The target was a cyclase from Chloroflexota.

Target sequence: MTQQRTPNIFEHRSVIPATMDQMMAFHNDPRALSMLTPPPIFVQLHRRDLKSLTEGEMEFTLWFGPLPIRWTARHEPGPSPTSFLDRMISGPVERWEHEHIFTQKEDGIELLDRLTIEYKRSGFWAIFTRLFFAGLPLRFLFIYRHLRTRMGVKRYAQNGQVAA

Starting binder sequence: MFKLDVLIQEYDGKYDVVIALFPYDEDDDDLGPPLAAAFVVVKTKEEILEAVKKAVEFVKKKYGLKLLSVDFDENDNYIEFTFKKKGQ

Backbone model:
Amino acid sequence: MTQQRTPNIFEHRSVIPATMDQMMAFHNDPRALSMLTPPPIFVQLHRRDLKSLTEGEMEFTLWFGPLPIRWTARHEPGPSPTSFLDRMISGPVERWEHEHIFTQKEDGIELLDRLTIEYKRSGFWAIFTRLFFAGLPLRFLFIYRHLRTRMGVKRYAQNGQVAA
Amino acid sequence: MFKLDVLIQEYDGKYDVVIALFPYDEDDDDLGPPLAAAFVVVKTKEEILEAVKKAVEFVKKKYGLKLLSVDFDENDNYIEFTFKKKGQ
């Protein structure tokens, strides 16, 4: 595991025993955002205008109890043919760029989540996001996401279609 | 049915352990939202086993569950316990 060079970059990786098609199918599932968000955070989807994993926009609210966090994300191509970038267009930080990088391995697919964050300089959101979008909360979030992905890909056949 | 899933990741010389209990719909092969979850950071593999044992006993008692199977995946340090509700 490579140590991060600055506090604004977070990475998490694991190998999931799945095919590339299963991984892509899971991440294309309209329920993926909700499945990958740990309770007690509730996701309210407002708009899902995705043409593919690498094109389109989503707008949603993350509910931290009574606290709503409105978020607009744009999906873009990532650094490789089997990757995509989730870029925050509007939200609680100055910059949130989340790369999903899928690499074929002997025993499955390595998922690398690489997150680049730039926090607001001051105000409520600057404090809140430095507390909850950093450190141990981020480690938990991404381990949870990898656990849920590992479980969720099982519903798809090896070619990515929903299993009977 | 219910699944208790454990993912273990080495991070900064320690072990991050996420344990979560999910309702499982066998007919749809689908998981509902988690009923419980834990995140612990431990130093040794023996401590991992202790944490997992405690989680298993906790969910069996709290939710009245009977263990059906245990599956392992050594490549990713993943453990899955499958349970059913005790009695009818």

All structures and binding outcomes here are predictions from computed models of the interface, and none was measured.

## Mutant 1: F39K

With F39K, on the binder's fourth strand, predicted binding was reduced. Phe39 had rested against the target's Leu136 and Phe140, whereas the lysine mutant could not be placed with confidence. A charged amine probably made a poor partner for that hydrophobic patch. The starting sequence remained the working design.

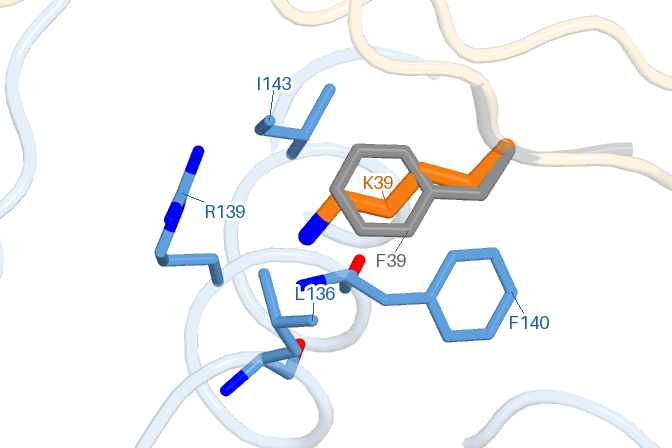
F39K is overlaid on the earlier pose, with the old side chain gray, the new one orange, and target Leu136, Arg139, Phe140 and Ile143 blue. Throughout, dashed lines are the polar contacts of just the one model drawn; the description keeps to bonds found in a majority of the models.

## Mutant 2: L7Y

L7Y, on the first strand, left predicted binding essentially unchanged. Tyrosine preserved the leucine's contacts with target Ile143, His146 and Leu147 and added a hydrogen bond to target Ser14. There was apparently room for the ring, but the new bond brought no clear benefit, and Leu7 stayed.

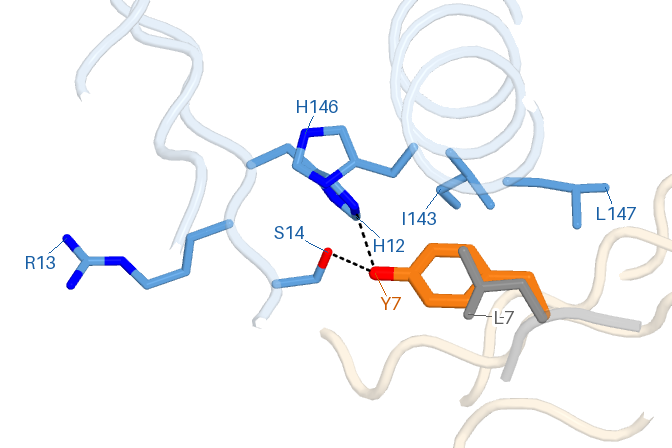
L7Y is shown with target Ser14, Ile143, His146 and Leu147.

## Mutant 3: D5F and Y78D

Combining D5F on the first strand with Y78D on the sixth produced a predicted loss. Binder Asp5 had touched target Leu147 and Met151, while Tyr78 had lain against target Leu147 and Arg150. No reliable pose emerged, and the pair was dropped. Either added bulk at position 5 or the missing ring at 78 could have been responsible.

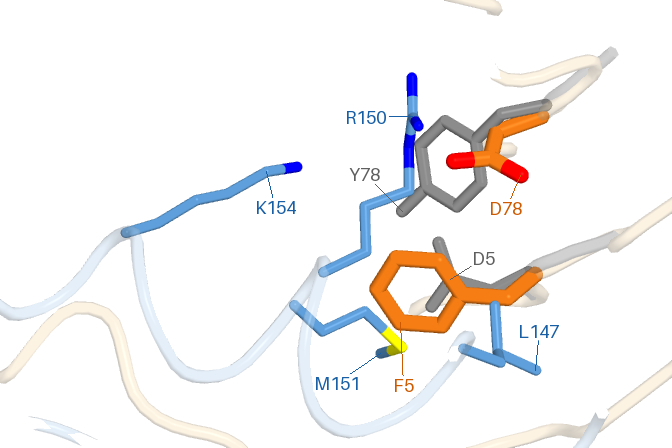
D5F and Y78D are laid onto the earlier pose beside target Leu147, Arg150, Met151 and Lys154.

## Mutant 4: D16I

The D16I mutant was predicted to bind more weakly and was set aside. On the binder's second strand, Asp16 had formed a salt bridge with target Arg139 and touched Ile143. The mutant's placement was uncertain, but isoleucine cannot pair with a charge, which suggested that the salt bridge mattered more than extra hydrophobic surface.

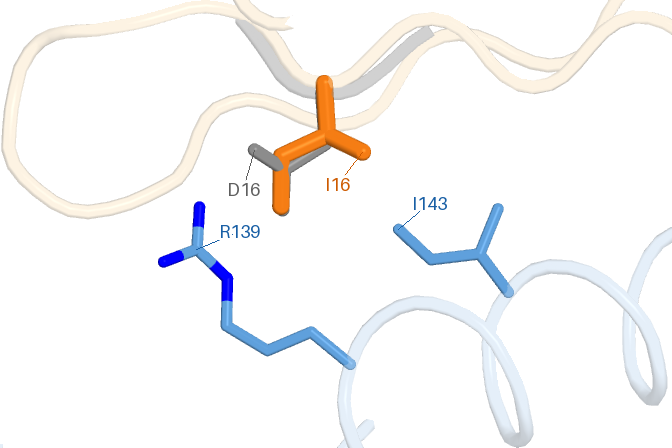
D16I is superimposed on the earlier pose near target Arg139 and Ile143.

## Mutant 5: A20I

The modelled interface deteriorated with A20I, also on the second strand. Ala20 had only grazed target Leu147, and the mutant gave no trustworthy binding geometry. A branched side chain may have been too bulky here, although the contacts did not establish that. Alanine was retained.

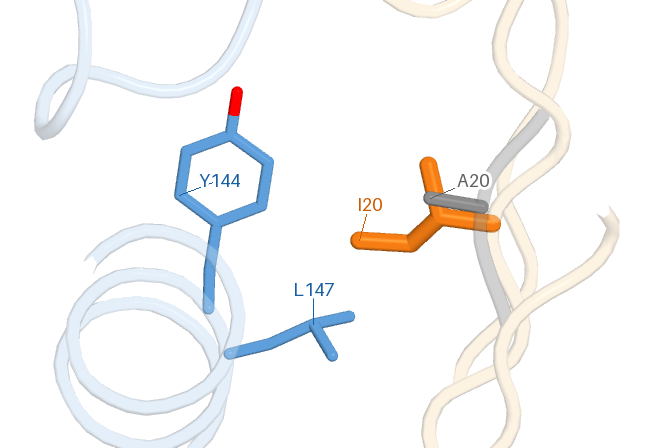
A20I appears alongside target Tyr144 and Leu147.

## Mutant 6: F22M and Y78N

Together, F22M and Y78N reduced predicted binding, and neither was kept. Binder Phe22, on the second strand, had leaned on target Arg148 and Met151, with Tyr78 covering target Leu147 and Arg150. The mutant could not be positioned reliably. Removing both rings plausibly cost packing along the target helix, though their contributions could not be separated.

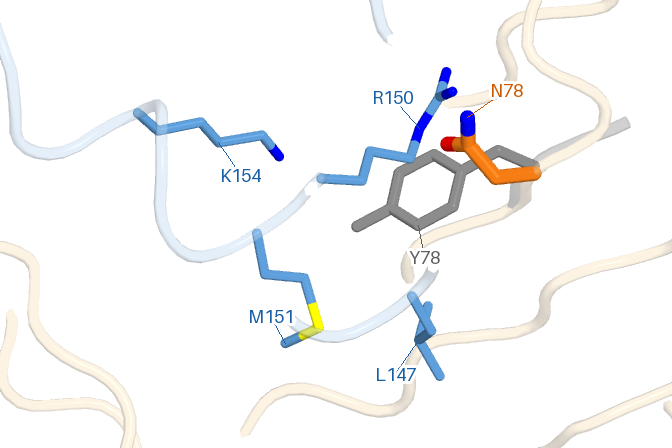
Y78N is overlaid on the earlier pose with target Leu147, Arg150, Met151 and Lys154.

## Mutant 7: Q9Y

Q9Y, on the first strand, gave a predicted loss. Gln9 had sat against target His12 and Ile143, and with tyrosine the complex became uncertain. A rigid ring may have fitted less readily than the slimmer, flexible glutamine. The working design was still the starting sequence.

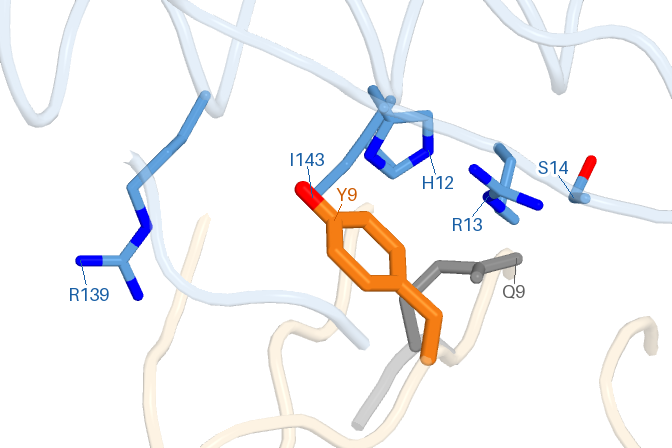
Q9Y is laid onto the earlier pose among target His12, Arg13, Ser14, Arg139 and Ile143.

## Mutant 8: A37I

A37I, on the fourth strand, gave a large predicted gain. Alanine had made no consistent contact with the target, whereas isoleucine reached Pro39 in a target loop and the helical residues Phe140 and Tyr144. Proline and aromatic rings offer good surfaces for an aliphatic side chain, so isoleucine probably filled space that a methyl group had left empty. This mutant became the working design.

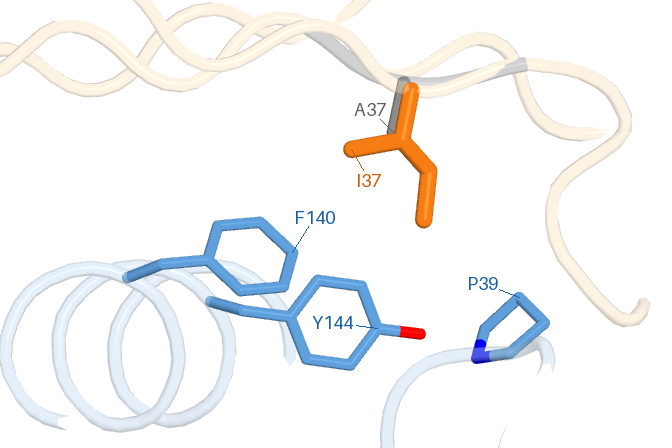
A37I is shown with target Pro39, Phe140 and Tyr144.

## Mutant 9: D5F

Made alone on the new working design, D5F sharply reduced predicted binding and was discarded. Asp5 had contacted target Leu147 and Met151, but the phenylalanine mutant had no dependable pose. Although those neighbours are hydrophobic, the space beside them was probably too tight for a ring. This substitution could therefore have contributed to the loss in mutant 3.

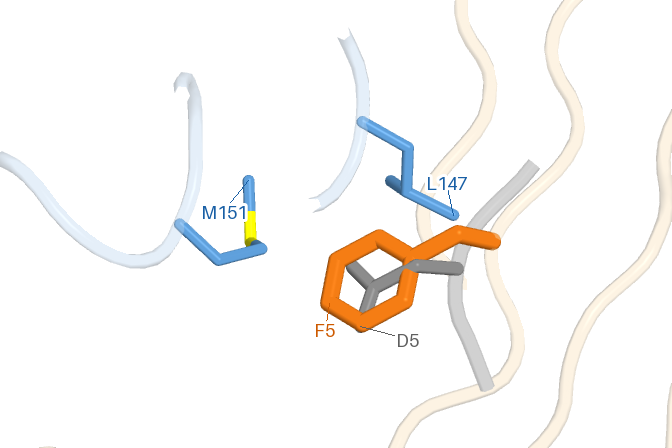
D5F is seen beside target Leu147 and Met151.

## Mutant 10: E80M

Predicted binding held about level with E80M, on the sixth strand. Glu80's salt bridge to target Lys154 disappeared, and methionine found no lasting partner. Elsewhere, the backbone of binder Leu31 gained a hydrogen bond to target Arg148, while Asp5 lost touch with target Met151. The salt bridge seemed dispensable, but the working design kept Glu80.

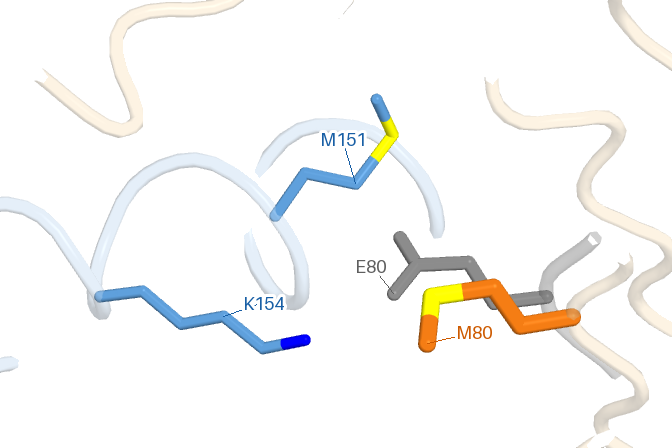
E80M is shown near target Met151 and Lys154.

## Mutant 11: N75K and D76T

Predicted binding improved with N75K and D76T, in the loop between the fifth and sixth strands. Neither original residue had engaged the target consistently. Lys75 now formed a salt bridge with target Asp107, and Thr76 touched target Val15 while hydrogen-bonding to Arg150, a mixed setting suited to threonine's methyl and hydroxyl groups.

Other contacts shifted too. Binder Gln9 traded its contact with target Ile143 for a hydrogen bond to the backbone of Arg13, and binder Val18 exchanged target Phe140 for Leu147. Both substitutions were carried forward, though neither could be credited alone.

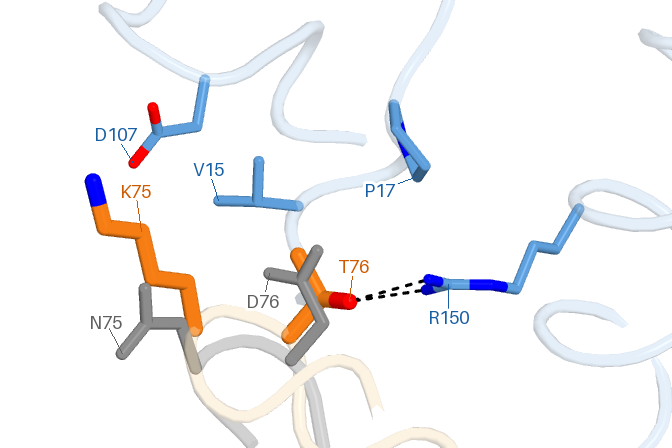
N75K and D76T appear with target Val15, Pro17, Asp107 and Arg150.

## Mutant 12: F39A and E80R

F39A with E80R caused a large predicted loss, leaving the working design as it was. Binder Phe39 had been lying against target Arg139, Phe140 and Ile143, while Glu80 only brushed target Lys154. The mutant could not be placed convincingly. Given mutants 1 and 10, the missing ring was the likelier cause, but repulsion between Arg80 and target Lys154 could not be excluded.

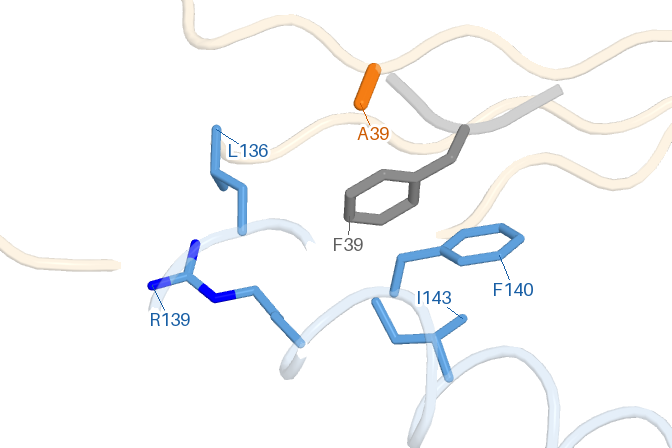
F39A is shown with target Leu136, Arg139, Phe140 and Ile143.

## Mutant 13: D5G and L31F

The mutant carrying D5G and L31F was predicted to bind more tightly. Asp5 had pressed against target Leu147, whereas glycine only skimmed Leu147 and Met151. On the third strand, Phe31 maintained the leucine's contact with target Met151 and extended to Gly152, where the absence of a side chain can let a ring approach the helix.

Binder residues 31 and 32 lost their backbone hydrogen bonds to target Arg148, while new packing included binder Phe22 on target Tyr144 and binder Asp30 on target Arg155. The gain could have reflected broader packing, removal of a charge from hydrophobic surroundings, or both. The pair entered the working design.

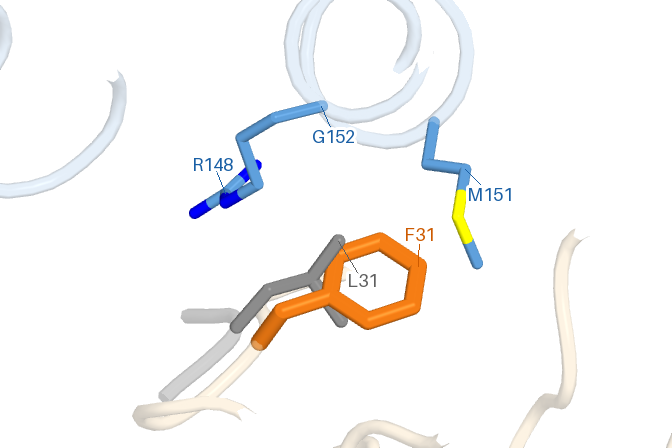
L31F is seen beside target Arg148, Met151 and Gly152.

## Mutant 14: I37T and T76E

I37T and T76E together made little difference to predicted binding and were not adopted. Thr37 still touched target Pro39 but no longer reached Phe140 or Tyr144. Glu76 stayed against target Val15 and hydrogen-bonded to its backbone, replacing threonine's bond to Arg150. The substitutions may have offset each other, or reaching target Pro39 may have supplied much of the benefit at position 37.

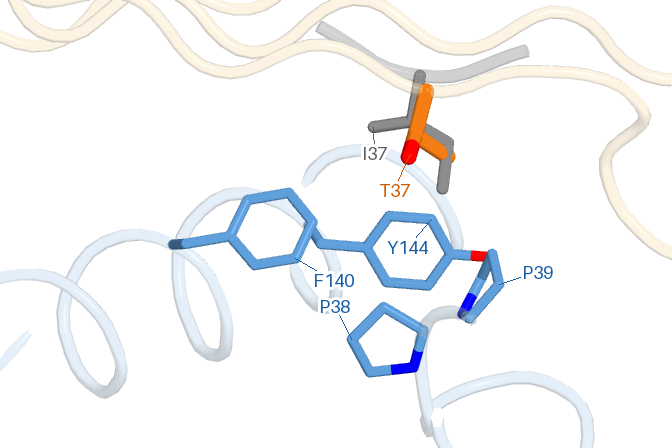
I37T appears with target Pro38, Pro39, Phe140 and Tyr144.

## Mutant 15: V18L and I37L

With V18L and I37L, predicted binding was effectively unchanged. On the second strand, Leu18 added target Tyr144 and Leu147 to the valine's contacts with Phe140 and Ile143. Leu37 retained target Pro39 and Tyr144 but lost Phe140. Packing seemed to have been redistributed over the same hydrophobic surface, and neither substitution was kept.

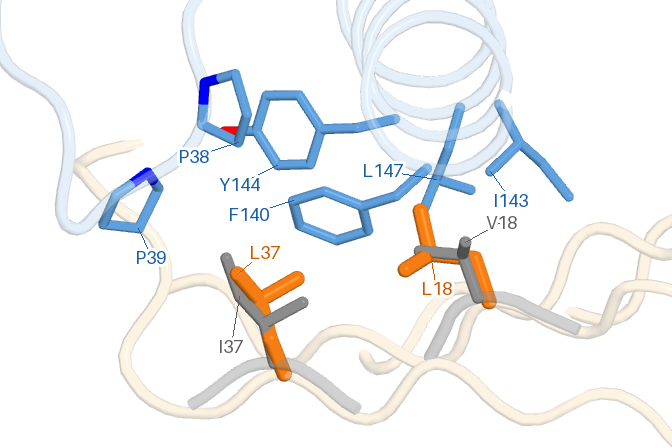
V18L and I37L are shown among target Pro39, Phe140, Ile143, Tyr144 and Leu147.

## The final design and the target's preferences

Mutant 13 was the best design overall. It carried D5G, L31F, A37I, N75K and D76T, had a confidently modelled interface, and was predicted to bind far more tightly than the start.

Final binder sequence: MFKLGVLIQEYDGKYDVVIALFPYDEDDDDFGPPLAIAFVVVKTKEEILEAVKKAVEFVKKKYGLKLLSVDFDEKTNYIEFTFKKKGQ

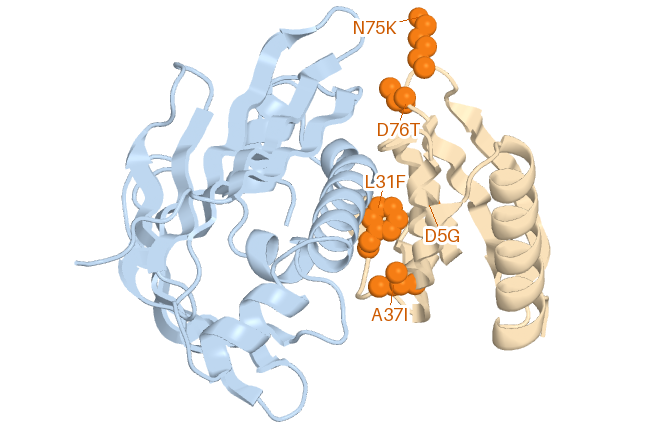
The final complex shows the target in pale blue and the binder in pale orange, with side chains that differ from the start as orange spheres.

The predictions favored hydrophobic coverage of the target's helical face from Leu136 to Gly152, supplied by aromatic binder residues at 22, 31, 39 and 78 and aliphatic ones at 7 and 18. The clearest predicted gain came from isoleucine at 37, which reached target Pro39 and the nearby aromatic rings. Leucine and threonine also reached that proline and were tolerated in double mutants.

Around this core, the favored design paired binder Asp16 with target Arg139, Asp30 with target Arg31 and Arg155, Asp73 and Thr76 with target Arg150, and Lys75 with target Asp107. The predictions argued against a ring at binder position 5 or 9, isoleucine at 16 or 20, and lysine at 39. Mutants lacking Phe22 or Tyr78 also fared worse, though those substitutions were never tested alone.